Client: The target is a DUF3168 domain-containing protein: MNDSIDYARQVSQAVLDRLGDLSPPWQVLAVEEHVETAAPPPGLTMPNSLLVTIGGGDGSVQVYFSLDVPVDEATVATAGQIQDHAIEESVGAALPPCPGHRHPLSARLIDGVANWVCPHDATYHREPILPPD

My starting antibody Fv, with heavy (HC) and light (LC) chains each numbered sequentially, is: VH: QVQLVQSGPEVKKPGASVKVSCKASGYKFKSYIMSWVRQAPGQGLEWLGWINPFFGRINYAQKFQGRVTMTTDTSTSTASMELRSLRSDDTAVYYCARLDMTLLNYYVGLILAWLDPWGQGTLVTVSS VL: DIQMTQSPVSLSASVGDRVTITCRASQSISKYLNWYQQKPGRAPKLLIYYADNLHTGGPSRFSGRGSETEFSLTISSLQPEDFATYYCQQTLSYPLTFGQGTKLEIK

The predicted pose of the binder on its target:
């Protein structure tokens, strides 16, 4: 069983659910292995990732879920990638909205756990990106 | 407090195998990558590889490929490293060390990484 | 593999001295370099990451600098507890590699 594919799908779906009503709604269309075969980029190595395809009916985008970093780092990075596409597609809407504020939440690690937080004050608002087991 | 506590010293003959264990406490074990590093007497530090306990993903240093096996048991928060076909030049202190990483920019693959904390070390002596 | 070469291999200095040790990479590693301190009979301990960031709780007398191929660790005013061996480590690419170490002895 490939637990990493199921986990990346679960993370991506949780992010989409938290973003709320995109029009049309986005879905996770595929999660598949991606092995980088080109020479590594300067300064970094990320040879093993999953490729997550998300789409809303008239197009799709792809984001990466790294297998070569701690799982909550990968979760934050994938959440940020999905968020970037959603904000760009919505012409700058605050997605996901920070409660009581006009800016989006940020994906961040809190004590090693992936959270959505208020970027100005994490004690004001934080919530796990993926519910605990 | 974060701690890594390793198994005791080992004396082995050439051709044998050794398994060193590392018990983690004070943090979410499966949320961090575990590295192994060794230090031969009077020598510097040599990285052996790492294991991601969440997915069981492994990256062995090519020098040890085929002789090393790294495993984890998340139910006991324990990482283990087995080195096979031992030679006298495998005599060293073997350390587990948590590989802490921060992914700064996924698109260009910008990663900061460091080893913190380290276990107390396990002396493995290989002699005839 | 990226080779890391430290100099000097060893040195002696007095309490209060300013000490600088260097680390050279065999190719550019940007700022992907850490420094570790290892006291006799003890495990290494992270001192500096990303060339110039002091690890939390580290003494402010330690500073790092450099980029590309040339790096240094400086102790501004040597203390008795700084007797140790210091290692640089690159984190640009696998395998992760360390310098051979610089042993600092207090006179």
């Amino acid at each position: 069983m490939n637990d990493s594919i199921d986990y990346a799908r679960q993370v991506s779906q949780a992010v989409l659910d938290r973003l709320g009503d995109l029009s049309p709604p986005w879905q996770v269309l595929a999660v598949e292995e991606h092995v980088e075969t080109a020479a590594p980029p300067p300064g970094l190595t990320m040879p093993n990732s999953l490729l997550v395809t998300i789409g809303g009916g008239d197009g799709s985008v792809q984001v990466y879920f790294s297998l070569d970093v701690p799982v909550d780092e990968a979760t934050v990075a994938t959440a940020g990638q999905i968020q970037d596409h959603a904000i760009e597609e919505s012409v700058g809407a605050a997605l996901p909205p920070c409660p009581g504020h006009r800016h989006p939440l940020s994906a961040r690690l809190i004590d090693g756990v992936a959270n959505w937080v208020c970027p100005h004050d994490a004690t004001y608002h934080r919530e796990p990106i993926l519910p605990p087991d | 407090q974060v701690q890594l506590v390793q198994s005791g010293p080992e004396v082995k003959k050439p051709g044998a195998s050794v398994k060193v264990s590392c018990k983690a406490s004070g943090y979410k074990f499966k949320s961090y990558i575990m590295s192994w590093v060794r230090q031969a007497p009077g020598q510097g530090l040599e990285w052996l590889g790492w294991i991601n306990p969440f997915f069981g993903r492994i990256n062995y240093a090519q020098k040890f490929q085929g002789r090393v096996t790294m495993t984890t048991d998340t139910s006991t928060s324990t990482a283990s490293m087995e080195l096979r076909s031992l030679r006298s030049d495998d005599t060293a202190v073997y350390y587990c060390a948590r590989l802490d990483m921060t992914l700064l920019n996924y698109y260009v693959g910008l990663i900061l990484a460091w080893l913190d904390p380290w276990g107390q070390g396990t002396l493995v002596t290989v002699s005839s | 593999d990226i080779q890391m070469t430290q100099s000097p291999v060893s040195l002696s200095a007095s309490v209060g001295d300013r000490v600088t040790i260097t680390c050279r990479a065999s190719q550019s590693i940007s700022k992907y370099l850490n420094w570790y301190q290892q006291k006799p009979g003890r495990a290494p301990k992270l001192l500096i990451y990303y060339a110039d960031n002091l690890h939390t709780g580290g003494p402010s007398r330690f500073s790092g600098r450099g980029s590309e191929t040339e790096f240094s660790l400086t102790i501004s005013s040597l203390q008795p507890e700084d007797f140790a061996t210091y290692y640089c480590q690159q984190t640009l690419s696998y395998p992760l590699t360390f310098g051979q170490g610089t042993k600092l002895e207090i006179k």

Consultant: All the structures and effects we discuss are predictions from a model, plausible but unconfirmed by measurement.

Client: Characterise the effect of HC Y106→N + HC I111→M on binding.

Consultant: Neutral: predicted binding is about the same. HC Y106 hydrogen-bonds to target S49 and lies against Y64, A77 and Q81, whereas asparagine makes only a backbone hydrogen bond to Q81. HC M111 keeps target V69 and trades M46 for L44. New contacts elsewhere, including a backbone bond between LC L92 and target L44, may offset the lost ring. Neither edit is kept.

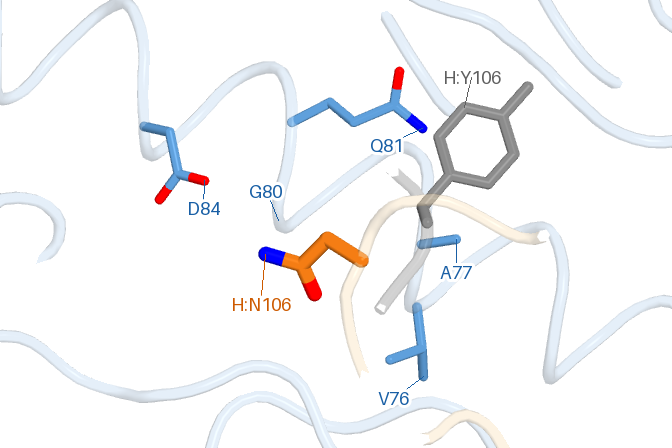
HC Y106→N near target A77, Q81 and D84, with the old binder laid onto the new pose, the old side chain gray, the new orange and target residues blue. Each close-up shows one of several predicted models, with close polar atoms joined by dashes; the text goes by what most predictions agree on, which may be fewer bonds.

Client: Is HC M101→R + HC G109→R expected to enhance or reduce affinity?

Consultant: It is expected to reduce it sharply. HC M101 covers target V69 and P70; arginine gives up P70 and forms a salt bridge with target D68, which loses its contact with HC W50. HC R109, replacing a glycine that hardly reaches the target, pairs with target E36 and meets Y64. Two new salt bridges do not rescue the mutant, though neither edit can be blamed alone.

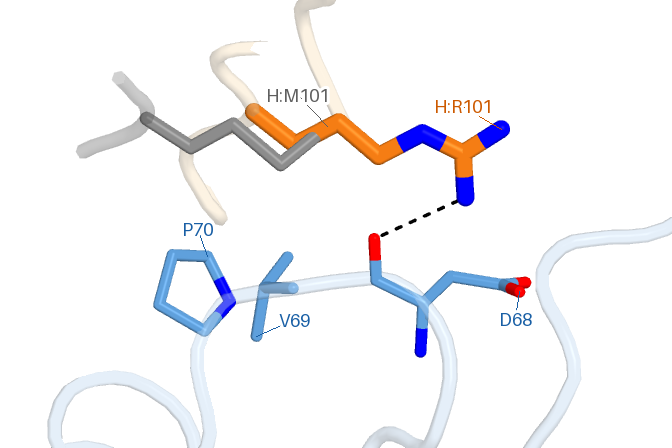
HC M101→R beside target D68, V69 and P70.

Client: Tag the HC I33→Q mutant as better, worse or a tie.

Consultant: Worse, by prediction. HC I33, in CDR-H1, rests on target V69 and P70. Glutamine only grazes target L67 and D68, and HC W50 again loses D68. A polar amide seems ill suited to this nonpolar patch, even with a new salt bridge from HC K28 to target D72.

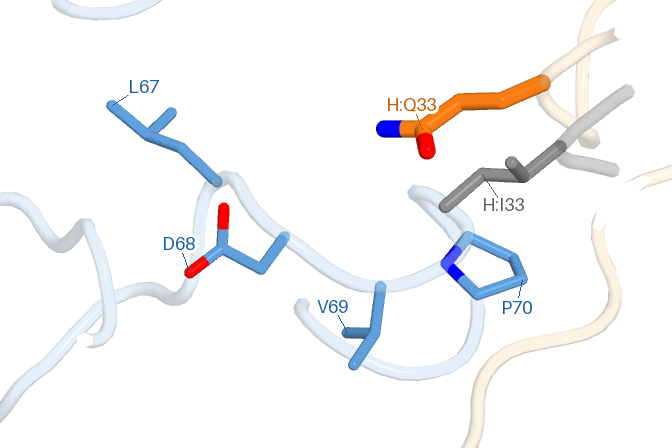
HC I33→Q with target L67, D68, V69 and P70.

Client: I'm thinking about HC L110→E. Worth it?

Consultant: Not for binding; no change is expected. Neither leucine nor glutamate makes a lasting target contact from this CDR-H3 position, which probably explains why the charge is tolerated.

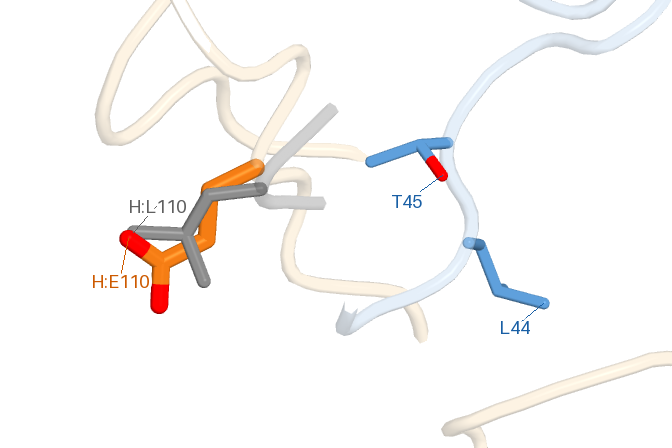
HC L110→E with target L44 and T45.

Client: What outcome would you anticipate from HC G109→M?

Consultant: Essentially no change in predicted binding. The glycine skims target L44, T45 and M46, and methionine settles against M46. That nonpolar contact apparently adds little, so the starting Fv remains the best design so far.

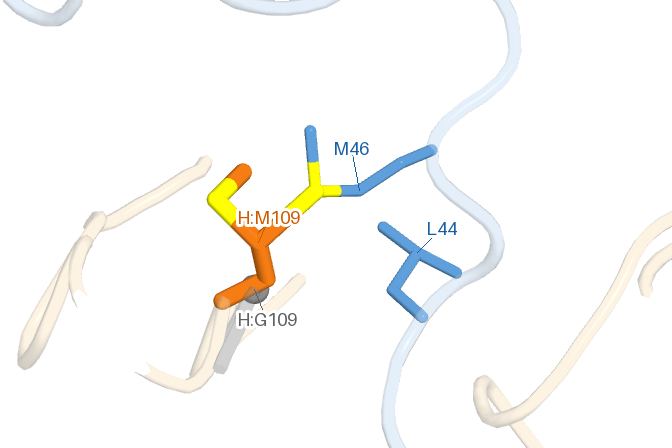
HC G109→M near target L44 and M46.

Client: How would you characterise the effect of HC L103→F?

Consultant: Favourable: predicted binding improves. This CDR-H3 leucine touches A77 on a target helix and bonds through its backbone to E73. Phenylalanine keeps both interactions and also packs against target M46, V69 and E73, suggesting that the larger ring fills space leucine leaves open. HC T102 gains a hydrogen bond to target E73, and LC L92 a backbone bond to target L44. The edit is carried forward.

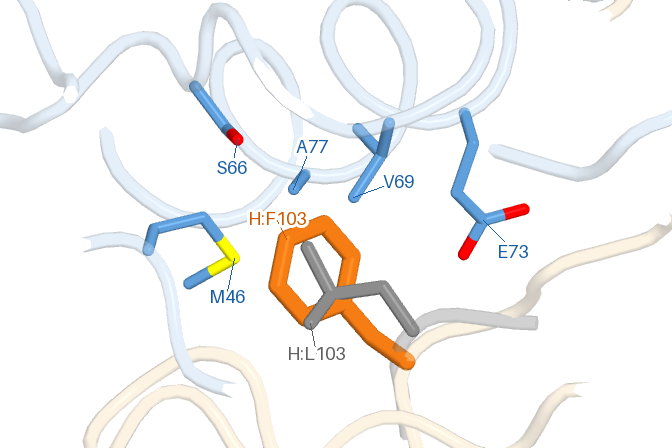
HC L103→F among target M46, V69, E73 and A77.

Client: Should HC F55→I enhance affinity or reduce it?

Consultant: A large reduction is expected. HC F55, in CDR-H2, nestles among target N2, S4, Y7, F65, L67 and V71. With isoleucine the complex cannot be placed reliably, so its contacts are unknown. I infer that this site needs the broad aromatic ring, and that hydrophobicity alone is insufficient.

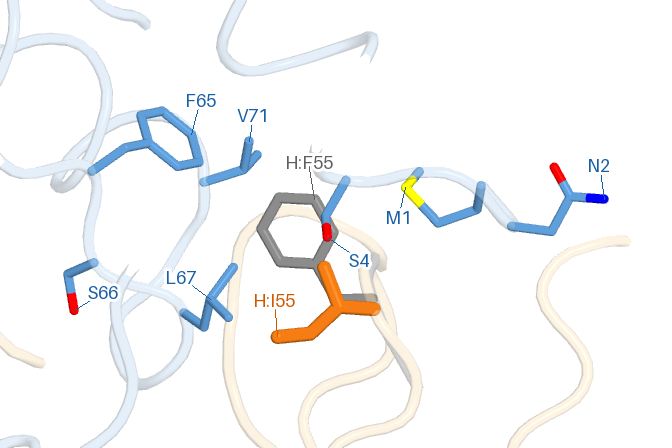
HC F55→I with target N2, S4, F65, L67 and V71.

Client: Better, worse or a tie for HC T102→Y?

Consultant: A predicted tie. This CDR-H3 position exchanges its hydrogen bond to target E73 for packing against target E73 and L109, while HC S31 loses its bond to target D72. The gains and losses seem to cancel, and threonine stays.

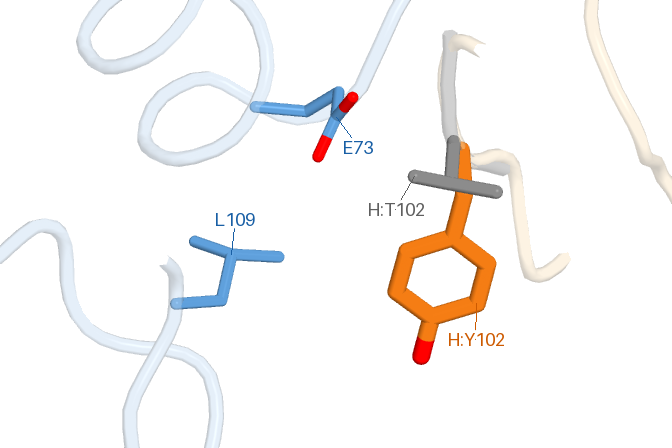
HC T102→Y beside target E73 and L109.

Client: Would HC F54→T be worth making?

Consultant: Probably not; binding is predicted to fall. HC F54, in CDR-H2, lies against target N2, Y7 and V71, with its backbone hydrogen-bonded to N2. Threonine retains only V71. Polar contacts appear elsewhere, including HC K28 with target D72, but apparently cannot replace the hold on the target's N-terminal region.

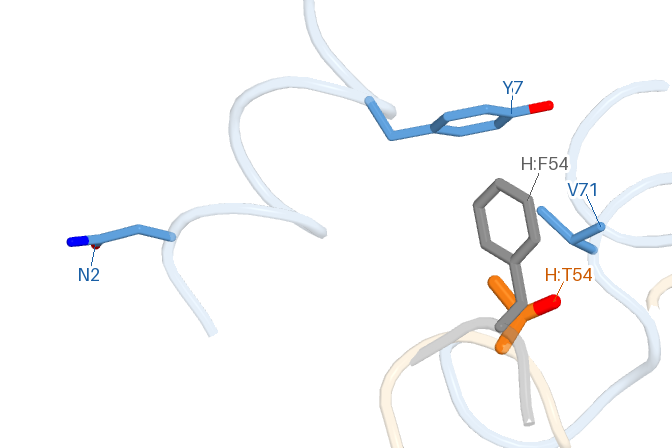
HC F54→T with target N2, Y7 and V71.

Client: What would you anticipate from HC S31→V + HC G109→R?

Consultant: An improvement in predicted binding, and both edits are carried forward. In CDR-H1, valine replaces serine's hydrogen bond to target D72 with nonpolar packing against V71. HC R109 reaches much farther than glycine, forming a salt bridge with target E36, hydrogen-bonding to S49 and lying along M46 and Y64. HC N52 loses its bond to the target V69 backbone.

Neither edit earns the credit alone. Still, HC R109 can evidently be accommodated, which hints that HC M101→R is the liability in the earlier pair, although the backgrounds differ.

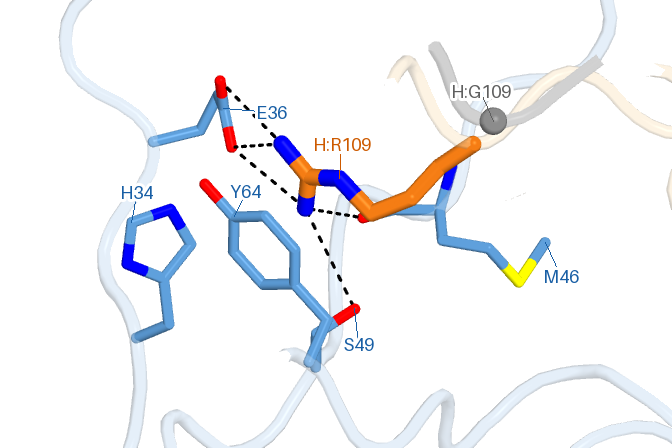
HC G109→R among target E36, M46, S49 and Y64.

Client: Characterise the effect of the reversion HC F103→L.

Consultant: Strongly unfavourable: modelled binding falls far below that of the best design so far. Leucine holds target A77 and makes a backbone bond to E73, but lacks the ring's contact with V69. HC N52 also loses a bond to the target L67 backbone. This supports the idea that spanning target V69 and A77 takes the larger side chain.

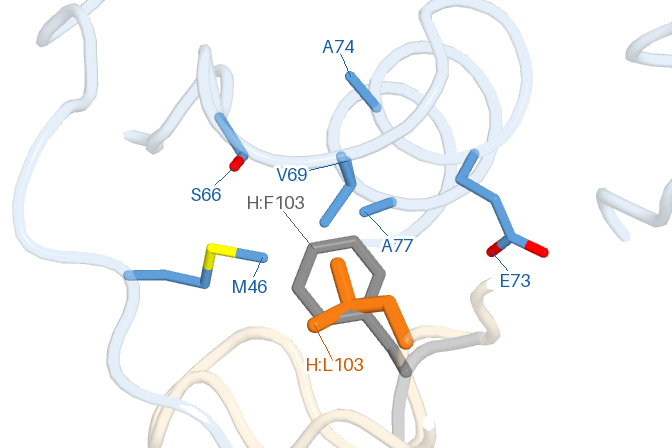
HC F103→L with target M46, V69, E73 and A77.

Client: Is HC I33→V likely to be affinity-enhancing or affinity-reducing?

Consultant: It is expected to be reducing, by a wide margin. Isoleucine sits against target V69, while valine, one carbon smaller, only brushes D68, V69 and P70. Taken with the glutamine mutant, this suggests the position needs both reach and nonpolar character.

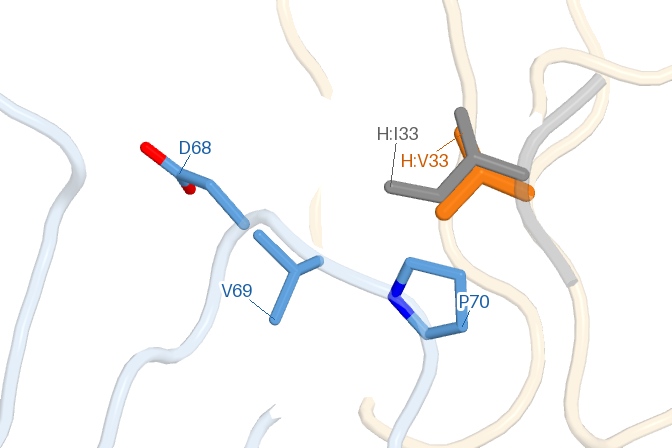
HC I33→V near target D68, V69 and P70.

Client: Which tag fits HC L99→R: better, worse or tie?

Consultant: Far worse, as modelled. HC L99, at the start of CDR-H3, has only glancing contact with target P70, and the arginine mutant has no dependable bound arrangement. The contacts don't explain the drop; a long charged side chain might disturb the base of the loop.

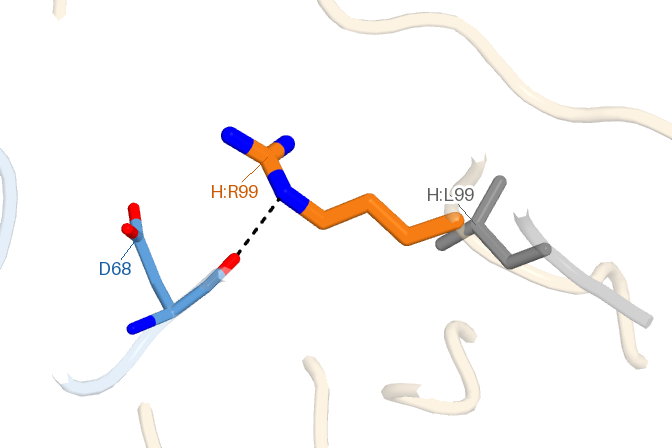
HC L99→R with target D68.

Client: I'm considering HC R109→K + LC Y94→I. Worth it?

Consultant: Probably not; a steep fall in binding is predicted. Lysine keeps the charge and the contact with target Y64, but loses E36, S49 and M46. In CDR-L3, tyrosine leans on target L44, whereas isoleucine scarcely reaches T45. HC R57 also switches its salt bridge from target D68 to E33, and HC Y106 loses a bond to target D84. Arginine's branched tip may bridge partners that lysine cannot, but either edit could drive the loss.

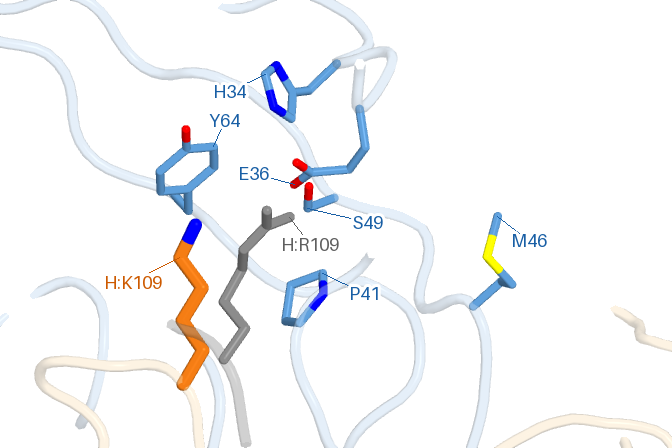
HC R109→K with target E36, M46, S49 and Y64.

Client: What outcome would you expect with HC L99→H?

Consultant: Essentially no change in computed binding. Histidine, like leucine, only skirts target P70, while contacts around target L44 and T45 reshuffle. The position seems to tolerate a compact, mostly uncharged ring far better than arginine. Leucine stays.

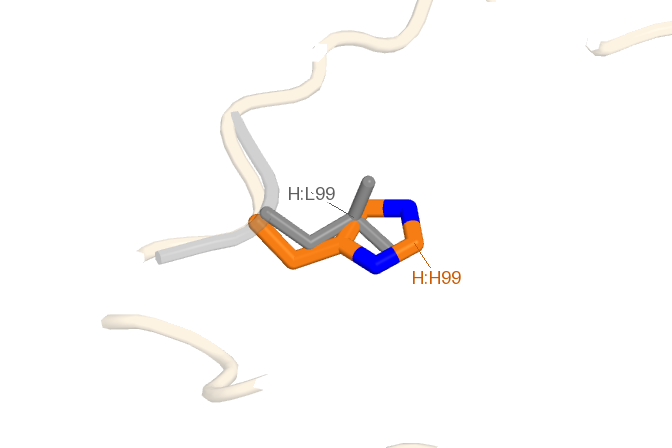
HC L99→H, with no target residue close enough to draw.

Client: Describe the effect of HC N105→D on binding.

Consultant: Neutral: predicted binding is unaltered. Neither residue engages the target steadily from this part of CDR-H3, so the added charge probably has little to act on. The edit is not kept.

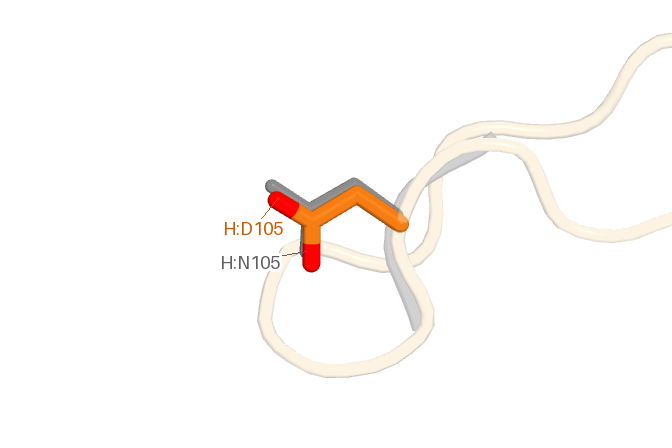
HC N105→D, with no target residue near enough to show.

Client: Do you expect HC N52→M to enhance or reduce affinity?

Consultant: It is expected to enhance it, and the edit is kept. This CDR-H2 asparagine hydrogen-bonds to the target L67 backbone; methionine instead presses against target V71. HC R57 gains packing with target D68, while HC I111 loses target L44. A flexible nonpolar side chain plausibly suits the hydrophobic cluster around target V71 better than an amide does.

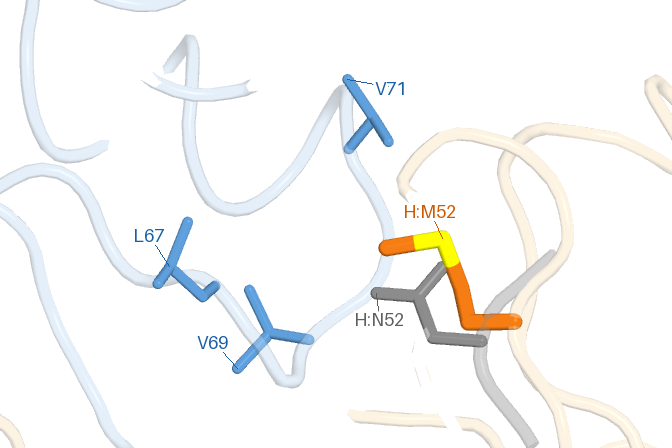
HC N52→M beside target L67, V69 and V71.

Client: Which design is best overall?

Consultant: The one carrying HC S31→V + HC N52→M + HC L103→F + HC G109→R. Its interface is modelled with confidence, and it is predicted to bind far better than the start: VH: QVQLVQSGPEVKKPGASVKVSCKASGYKFKVYIMSWVRQAPGQGLEWLGWIMPFFGRINYAQKFQGRVTMTTDTSTSTASMELRSLRSDDTAVYYCARLDMTFLNYYVRLILAWLDPWGQGTLVTVSS VL: DIQMTQSPVSLSASVGDRVTITCRASQSISKYLNWYQQKPGRAPKLLIYYADNLHTGGPSRFSGRGSETEFSLTISSLQPEDFATYYCQQTLSYPLTFGQGTKLEIK

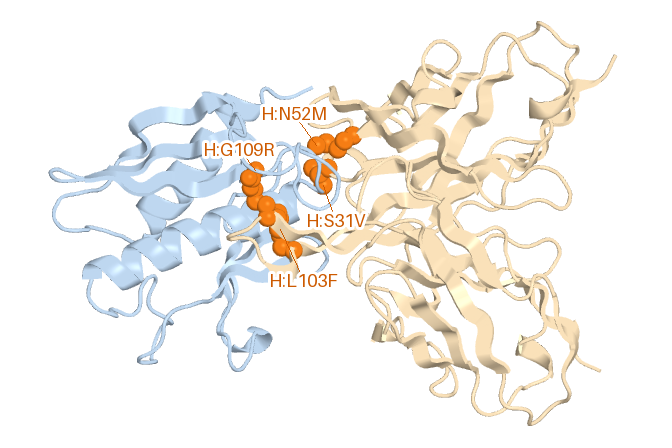
The whole final complex, with the target pale blue, the binder pale orange and side chains that differ from the start as orange spheres.

Client: What does this target want from a binder?

Consultant: The predictions favour close nonpolar coverage of target V69, P70 and V71. HC V31, M52, F54 and F55 surround target V71, while HC I33 and M101 meet target V69. The clearest single-edit evidence supports phenylalanine at HC 54 and 55 by the target's N-terminal region, phenylalanine at HC 103 against the helix bearing target A77, isoleucine at HC 33 and methionine at HC 52.

Around that core, the favoured design pairs HC R109 with target E36 and HC R57 with target D68, while LC Y32, L92 and Y94 line the target loop from G43 to T45. The preferences for HC V31, HC R109 and LC Y94 rest on paired edits, so they are less certain.

The predictions argue against shrinking the three phenylalanines, making HC 33 shorter or polar, and placing arginine at HC 99 or, more tentatively, HC 101. They show no gain from acidic residues at HC 105 or 110, which lack steady contacts, and they suggest that a new salt bridge is poor compensation for lost core packing.